# Fitting a nanobody to a bacterial plasmid stabilization protein

How do you cover a surface that is both oily and charged? On this target, a bacterial plasmid stabilization protein, helices display glutamates among aliphatic and aromatic side chains, with a strand nearby. A binder has to shield the nonpolar groups from water while leaving the carboxylates either solvated or paired with polar partners.

Target sequence: MKIVWTDEALADIEWIVEQVAEYASPESAYRYLEEFEKIVELASHFPKMGKLGQVKGTRELYPIKGKYRIVYHQPSENILEVITVVMARKLYP

Starting nanobody sequence: QVQLQESGGGLVQPGGSLRLSCAASGFTGGSSYDYWVRQAPEKGLEWVSTIRGSTGKIYYADSVKGRFTVSRDNAKNTLYLQMNSLKPEDAAQYYCAKFGSSSSYTYGFYRGQGTQVTVSS

Co-folded model of the target and the binder:
């Protein structure tokens, strides 16, 4: 299944990775990005693995020991689209 | 089709130098992040360096600072790792990795097959 990231999701990733690099370390920023990619890749094989999301038609993944929330949906049978990535404590929508 | 191909590995003596290359194809534009990582036998992946695509800022692992230099040639779509003053603990399979968009409209994390660096002790 193809994985597509919206512009918002990409900006969210860059923001998170930059904050982690500055606040924690560049090594942690690499490992966070790797973990985000791994869980999204897994969801591309098991698209129903995420919890049902607050927004109709979406599902949610909770990487980094639940610190972040990845919101995704399937616009088609062969596409998984990542809509946004936010800190889990942040209100969404 | 996205491809990353590392080259330039080999056998060197302690204190020696190597220059690794990572040729990329199938990417549309620059990557958001470029990485070098390595894996020694029976160990996990170790982060070596990052280039931040938006700013060109470079980070190094403490274990390689002052000995390794990363650079990028965007016209050739090639990432380099200059390794000087090599130590036995630097022996590993070296991988480049990129987080960026492909010509297939797929954005993701891509890694090559690696190149072997051996340092005789």
């Amino acid at each position: 299944m193809k994985i597509v990231w919206t512009d918002e999701a990409l900006a969210d990733i860059e923001w998170i990775v930059e904050q982690v690099a500055e606040y924690a370390s560049p090594e942690s920023a690499y490992r966070y990005l790797e973990e985000f990619e791994k869980i999204v890749e897994l969801a591309s094989h098991f698209p129903k693995m995420g919890k049902l999301g607050q927004v109709k038609g979406t599902r949610e993944l909770y990487p980094i020991k639940g610190k972040y929330r990845i919101v995704y949906h399937q616009p088609s049978e062969n596409i998984l689209e990542v809509i946004t990535v936010v800190m889990a404590r942040k209100l969404y929508p | 089709q996205v491809q990353l191909q590392e080259s330039g590995g080999g056998l060197v003596q302690p204190g020696g130098s190597l220059r690794l290359s990572c040729a990329a194809s199938g990417f549309t534009g620059g990557s958001s992040y470029d990485y070098w990582v390595r894996q020694a036998p029976e160990k996990g992946l170790e982060w070596v360096s990052t280039i931040r695509g938006s700013t060109g800022k470079i980070y190094y692992a403490d274990s390689v600072k002052g000995r390794f230099t990363v650079s990028r040639d965007n016209a050739k779509n090639t990432l380099y790792l200059q390794m000087n003053s090599l130590k036995p603990e630097d022996a590993a399979q070296y991988y480049c990795a990129k987080f960026g968009s492909s010509s297939s409209y797929t954005y993701g994390f891509y890694r090559g097959q690696g190149t072997q660096v051996t340092v005789s002790s």

Residues are numbered sequentially along each chain, not by an antibody scheme. Every structure and outcome here reflects a computed view of the interface, with nothing measured in a lab.

The nanobody meets the target with its three variable loops, CDR1 to CDR3, and part of its framework. Each candidate makes one substitution in the parent sequence, meaning the best design so far, and is compared with it.

## The strand and the nearby helix

Does glycine in place of Tyr105 hurt or help binding to the target?

Result: It is predicted to help. In CDR3, the tyrosine only grazes target Val4, while glycine lies lightly against target Lys2, Ile3 and Val4. Elsewhere, binder Ser54 gains a hydrogen bond to target Glu14. Shedding a bulky, underused ring may let the loop settle beside the strand. Gly105 joins the parent sequence.

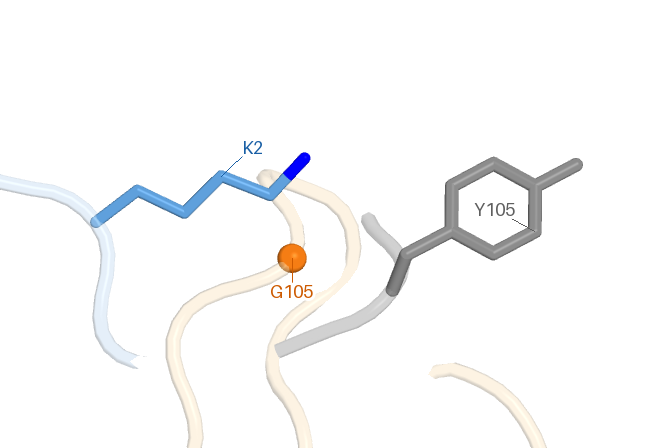
Glycine in place of Tyr105 near target Lys2, with the old side chain in gray, the new residue in orange and the target in blue. The close-ups each come from a single predicted structure, whose polar contacts are dashed; the text follows the consensus of the predictions, so the two can differ.

With isoleucine in place of Ser32, does the nanobody bind more or less avidly?

Result: More avidly, the prediction suggests. This CDR1 serine has no lasting contact in the parent sequence, whereas isoleucine brushes target Leu10 and Glu14. Its binder neighbor Tyr33 also gains packing against that glutamate. A larger nonpolar side chain plausibly covers this part of the helix better, and Ile32 is kept.

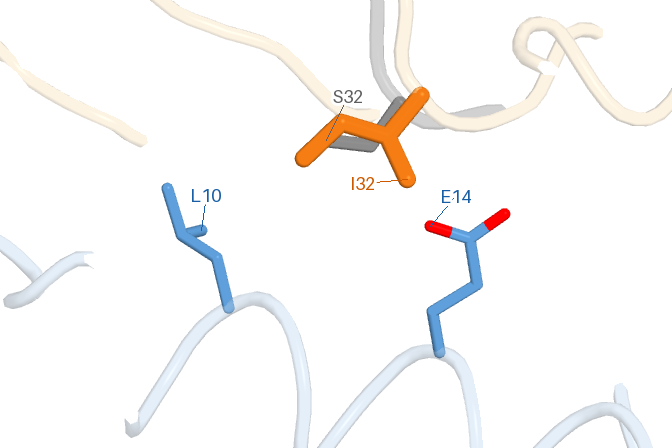
Isoleucine in place of Ser32, beside target Leu10 and Glu14.

## Around target Tyr30 and Leu33

Is leucine in place of Tyr35 an upgrade?

Result: No, a predicted downgrade. The CDR1 tyrosine rests against target Tyr30 and Leu33, but leucine reaches only the former. Binder Tyr59 gains packing with target Glu18, while binder Tyr33 loses it with target Glu14. The ring's reach seems to matter, and Tyr35 stays.

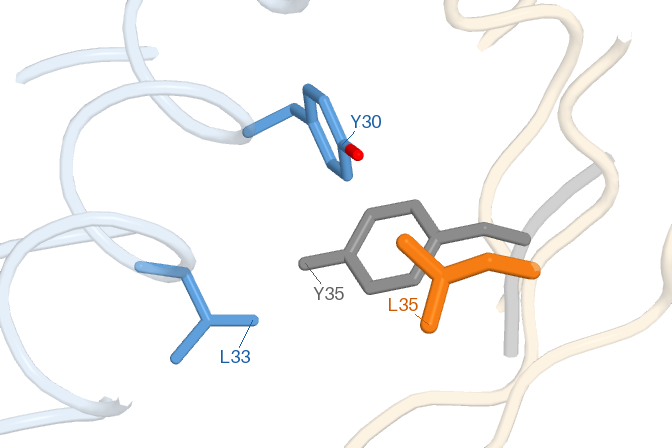
Leucine in place of Tyr35, with target Tyr30 and Leu33.

Does histidine in place of Phe109 enhance binding?

Result: No, it reduces modelled binding. The CDR3 phenylalanine lies against target Tyr30, Leu33, Glu34 and Glu37, and histidine keeps all but Tyr30. Packing also lapses between binder Tyr33 and target Glu18, and between binder Phe99 and target Trp5. A more polar ring may suit this spot poorly.

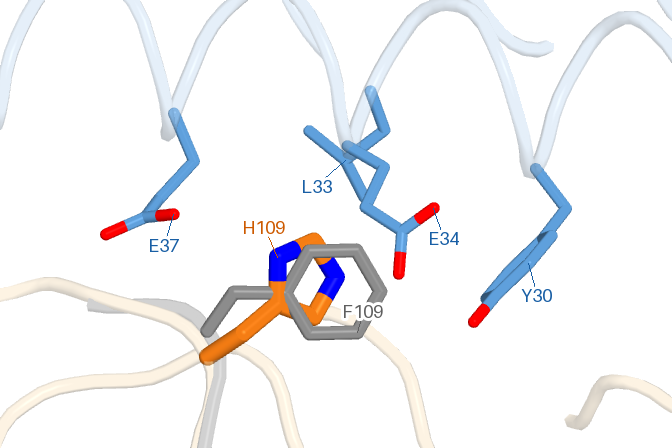
Histidine in place of Phe109, among target Tyr30, Leu33, Glu34 and Glu37.

## CDR1 and the acidic helix face

What is the binding outcome of phenylalanine in place of Ile32?

Result: No meaningful shift is predicted. The ring sits more firmly on target Leu10 and Glu14 than isoleucine does, but binder Tyr33 loses its packing with target Glu14 and Glu18. The gain and loss may cancel, and Ile32 remains.

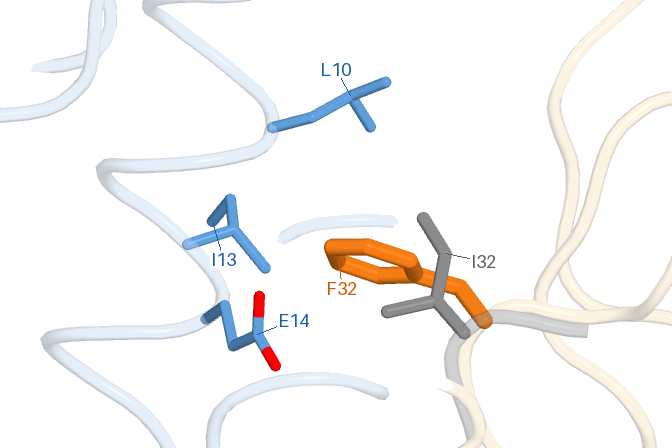
Phenylalanine in place of Ile32, near target Leu10, Ile13 and Glu14.

Does arginine in place of Tyr33 hurt or help?

Result: It hurts predicted binding. The tyrosine contacts target Glu14, Val17, Glu18 and Leu33, and hydrogen bonds to Glu18. Arginine forms salt bridges with both glutamates and keeps Val17, but gives up Leu33. Binder Arg52 also loses packing with target Glu14. Charge pairs carry a desolvation cost and apparently cannot replace the ring here.

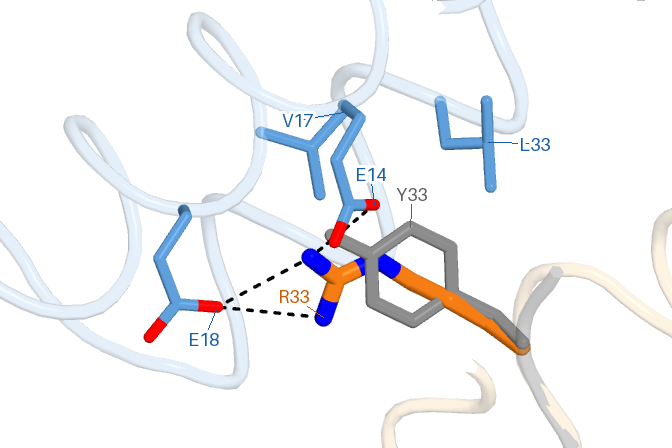
Arginine in place of Tyr33, with target Glu14, Val17, Glu18 and Leu33.

With aspartate in place of Tyr33, is binding more or less avid?

Result: Less avid, as computed. Aspartate only skims target Val17 and Leu33 and loses the tyrosine's glutamate contacts. Binder Arg52 gains target Val17 but loses its salt bridge to target Glu14 and its packing with both glutamates. A short, negative side chain probably covers too little and is repelled by the acidic surface.

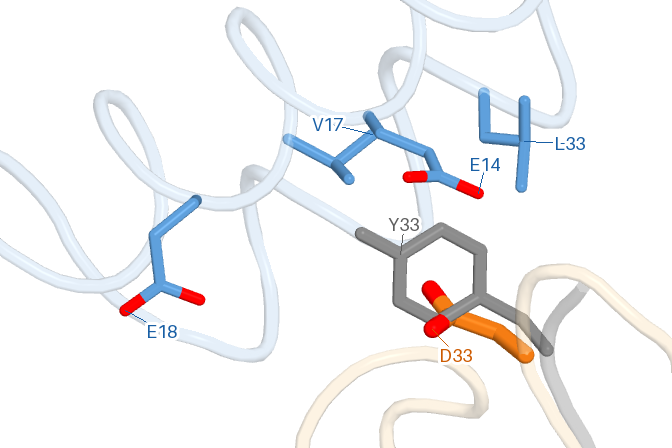
Aspartate in place of Tyr33, with target Glu14, Val17, Glu18 and Leu33.

Is valine in place of Tyr33 an upgrade?

Result: No, a large predicted downgrade. Only a faint touch on target Leu33 survives from the tyrosine's contacts. Hydrogen bonds also vanish between binder Tyr59 and target Glu18, and between the backbones of binder Tyr107 and target Ile3. Nonpolar character alone seems insufficient without tyrosine's length and polar tip, so the parent sequence keeps Tyr33.

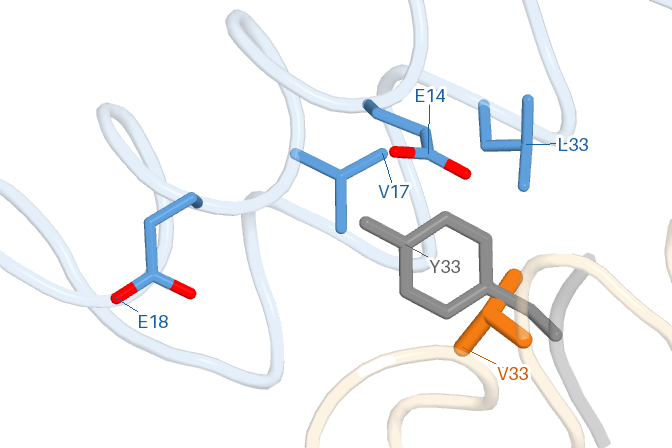
Valine in place of Tyr33, with target Glu14, Val17, Glu18 and Leu33.

## CDR3 near the target's strand

Does tyrosine in place of Phe99 enhance binding?

Result: No, it sharply reduces predicted binding. The phenylalanine spans target Trp5, Leu33 and Glu37, whereas tyrosine holds only Leu33. The sole chemical difference is a hydroxyl, which may find no good partner here and push the ring out of position.

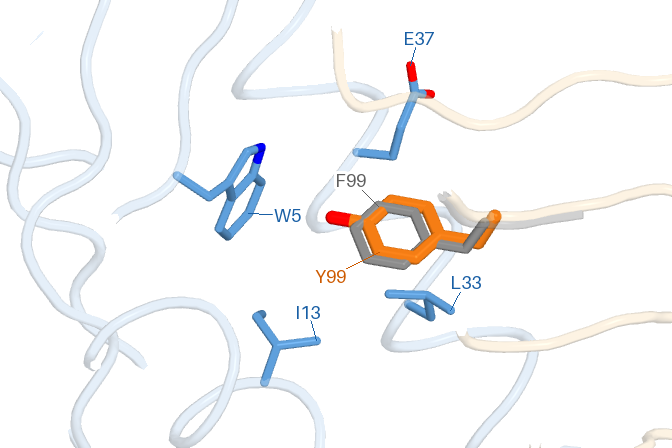
Tyrosine in place of Phe99, amid target Trp5, Ile13, Leu33 and Glu37.

What happens to binding with leucine in place of Gly105?

Result: A computed reduction. Glycine's light contacts with target Lys2, Ile3 and Val4 disappear, and leucine finds no stable replacement. Both leucine and tyrosine trail glycine, suggesting that small size or backbone freedom counts at this position.

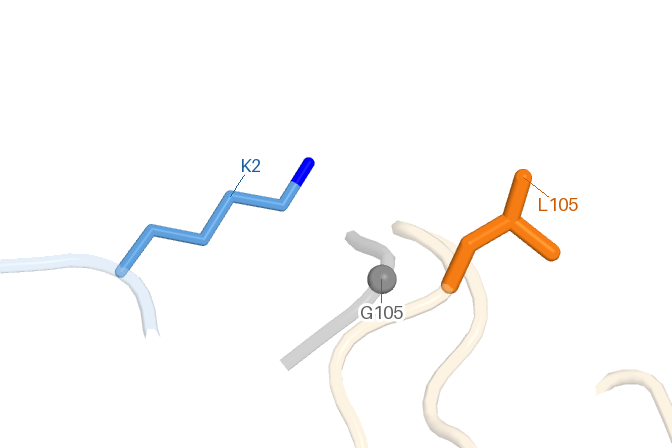
Leucine in place of Gly105, near target Lys2.

## CDR2 and the glutamates

Does asparagine in place of Arg52 hurt or help binding?

Result: Neither, in the prediction. Arginine lies against target Glu14 and Glu18 and forms salt bridges with both. Asparagine hydrogen bonds to the same pair, although binder Tyr33 stops packing against them. A neutral donor appears to serve about as well as a positive charge. Arg52 is retained.

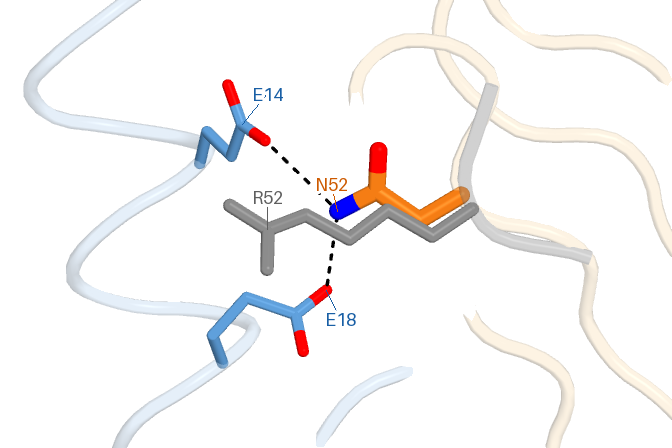
Asparagine in place of Arg52, beside target Glu14 and Glu18.

## CDR3 against the helices

With alanine in place of Phe109, does the nanobody bind more or less avidly?

Result: Less avidly, by prediction. Of the ring's target partners, alanine retains only Glu37. Binder Phe99 picks up target Leu10 and Ile13, but the backbone of binder Leu45 loses its hydrogen bond to target Arg31. A methyl group probably leaves too much of this surface uncovered.

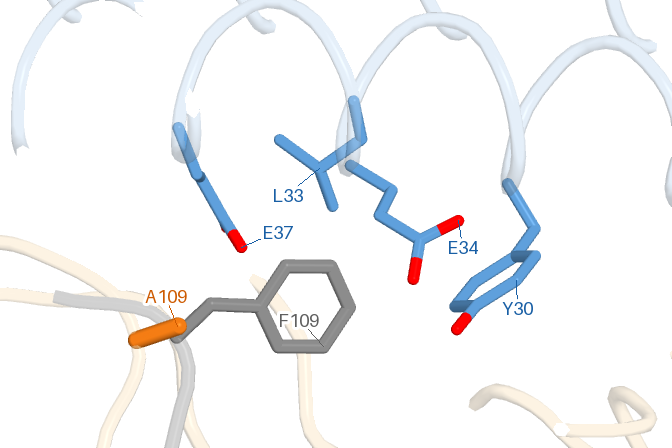
Alanine in place of Phe109, among target Tyr30, Leu33, Glu34 and Glu37.

Is tryptophan in place of Phe99 an upgrade?

Result: No, more of a sidegrade as modelled. Tryptophan keeps target Trp5, Leu33 and Glu37 and adds Leu10 and Ile13, yet the wider footprint brings no clear benefit. Since a bigger ring is tolerated, tyrosine's problem is more likely its hydroxyl than its bulk. Phe99 stays.

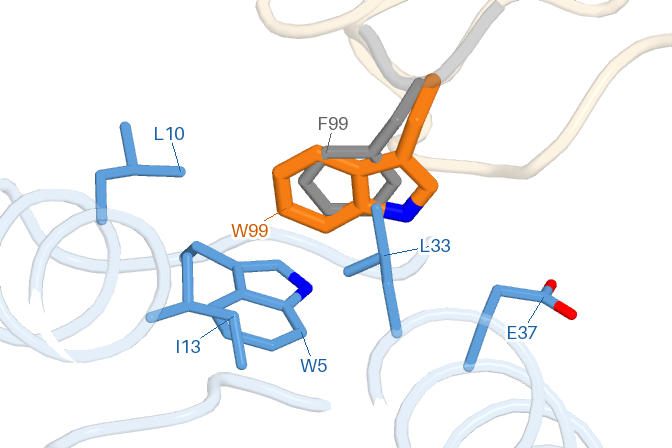
Tryptophan in place of Phe99, with target Trp5, Leu10, Ile13, Leu33 and Glu37.

Does arginine in place of Phe109 enhance binding?

Result: No, binding is expected to weaken. Arginine forms a salt bridge with target Glu34, hydrogen bonds to target Tyr30, and lies against that ring and target Glu37. The contact with target Leu33 is gone. As with histidine, the cost of partly burying a polar group may outweigh what it offers.

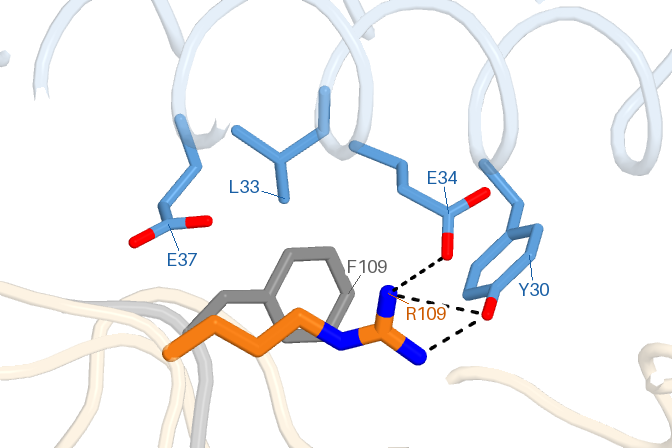
Arginine in place of Phe109, among target Tyr30, Leu33, Glu34 and Glu37.

What is the binding outcome of leucine in place of Phe109?

Result: A predicted improvement. Leucine keeps target Glu34 and Glu37 while dropping Tyr30 and Leu33, so the contacts alone do not explain the gain. Taken with histidine, alanine and arginine, it suggests a preference for a medium-sized nonpolar side chain, perhaps fitting along the glutamates' carbon stems. Leu109 enters the parent sequence.

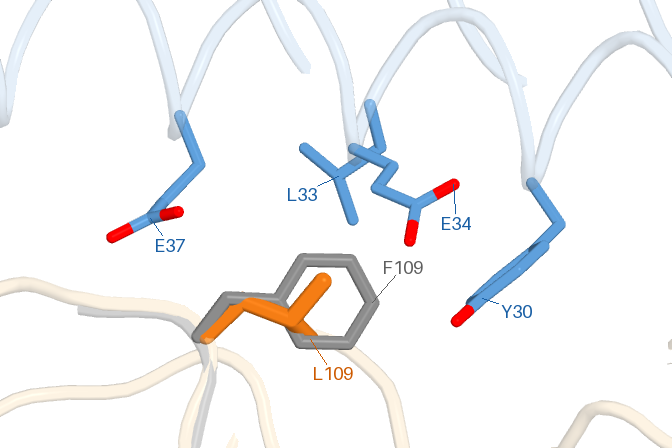
Leucine in place of Phe109, among target Tyr30, Leu33, Glu34 and Glu37.

## CDR1 beside target Tyr30

Does serine in place of Tyr35 hurt or help?

Result: It hurts predicted binding badly. Serine keeps target Tyr30 but loses Leu33. Binder Tyr33 also loses its hydrogen bond to target Glu18, and both it and binder Arg52 stop packing against target Glu14. New contacts, including a hydrogen bond from binder Arg111 to target Tyr30, do not compensate. With leucine also falling short, the ring may help to seat its neighbors.

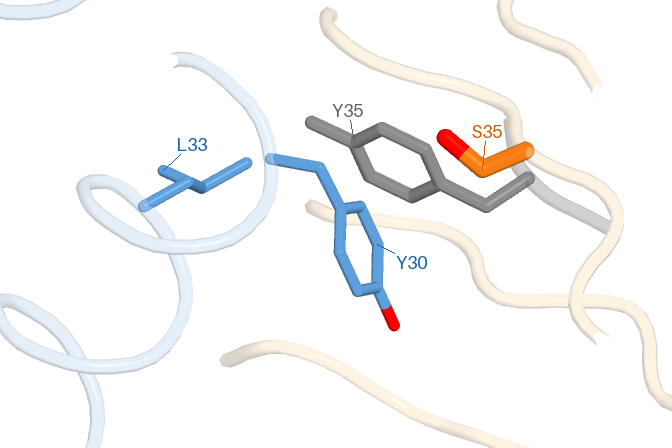
Serine in place of Tyr35, with target Tyr30 and Leu33.

## CDR3 at the target's N-terminus

With tyrosine in place of Ser103, is binding more or less avid?

Result: Apparently neither; modelled binding looks unchanged. Neither residue makes a persistent contact with the target, so the added ring seems to go unused. The backbone of binder Ser104 gains a hydrogen bond to target Lys2, while binder Phe99 loses target Trp5. Ser103 remains.

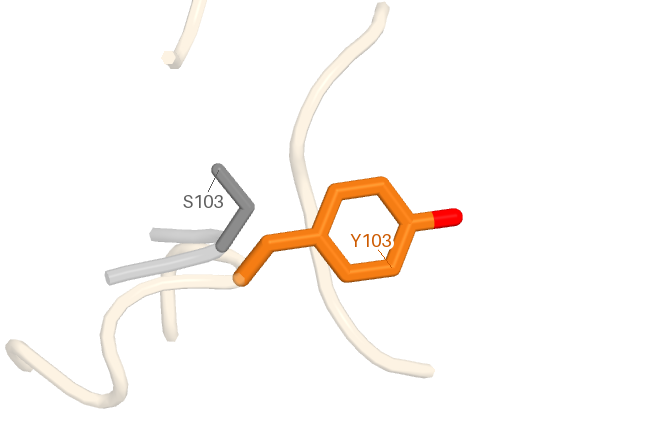
Tyrosine in place of Ser103, with no target residue close enough to show.

Is asparagine in place of Thr106 an upgrade?

Result: No, a predicted sidegrade. Threonine leans on target Ile3, whereas asparagine hydrogen bonds to that residue's backbone and rests against target Lys2. The backbone of binder Ser104 also bonds to that lysine. This looks like an even trade, and Thr106 stays.

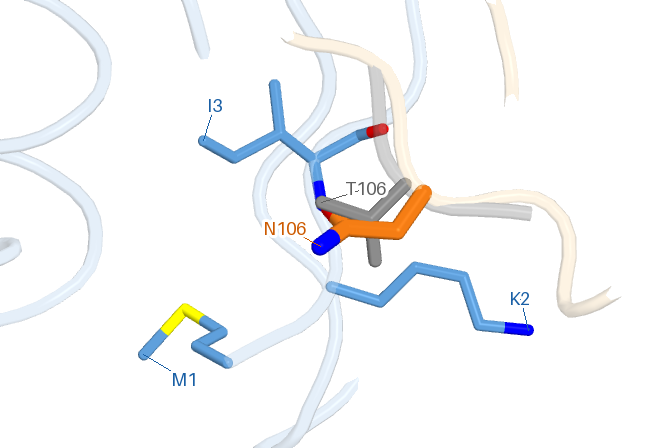
Asparagine in place of Thr106, alongside target Met1, Lys2 and Ile3.

## The whole interface

The best design carries glycine in place of Tyr105, isoleucine in place of Ser32 and leucine in place of Phe109. It is predicted to bind far better than the starting nanobody, and its interface is modelled with confidence.

Final nanobody sequence: QVQLQESGGGLVQPGGSLRLSCAASGFTGGSIYDYWVRQAPEKGLEWVSTIRGSTGKIYYADSVKGRFTVSRDNAKNTLYLQMNSLKPEDAAQYYCAKFGSSSSGTYGLYRGQGTQVTVSS

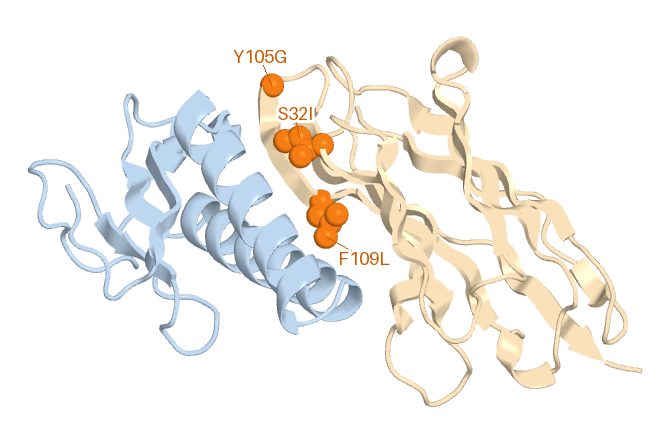
The final complex, with the target in pale blue, the binder in pale orange and the side chains that differ from the start as orange spheres.

The predictions favor an aromatic core on the binder. Tyr33 combines packing with a hydrogen bond to target Glu18, Tyr35 spans target Tyr30 and Leu33, and phenylalanine or tryptophan at position 99 reaches target Trp5 and Leu33. Binder Val37, Leu45, Trp47, Tyr59 and Tyr107 add contacts around this core, though no candidate tests them.

Elsewhere on the binder, the predictions prefer leucine at 109, isoleucine or phenylalanine at 32, and glycine at 105 beside the target's strand. Position 52 does about equally well with a charged or neutral hydrogen bond donor facing the glutamates, and positions 103 and 106 tolerate the substitutions tried.

They argue against shrinking the binder's Tyr33 or Tyr35, adding a hydroxyl at 99, putting bulk at 105, or making 109 tiny or polar. Acidic as this site is, trading the ring at 33 or 109 for an arginine salt bridge lowers predicted binding. The favored binder covers the target with well-fitted aromatic and nonpolar side chains, and offers the glutamates hydrogen bonds where that packing can be preserved.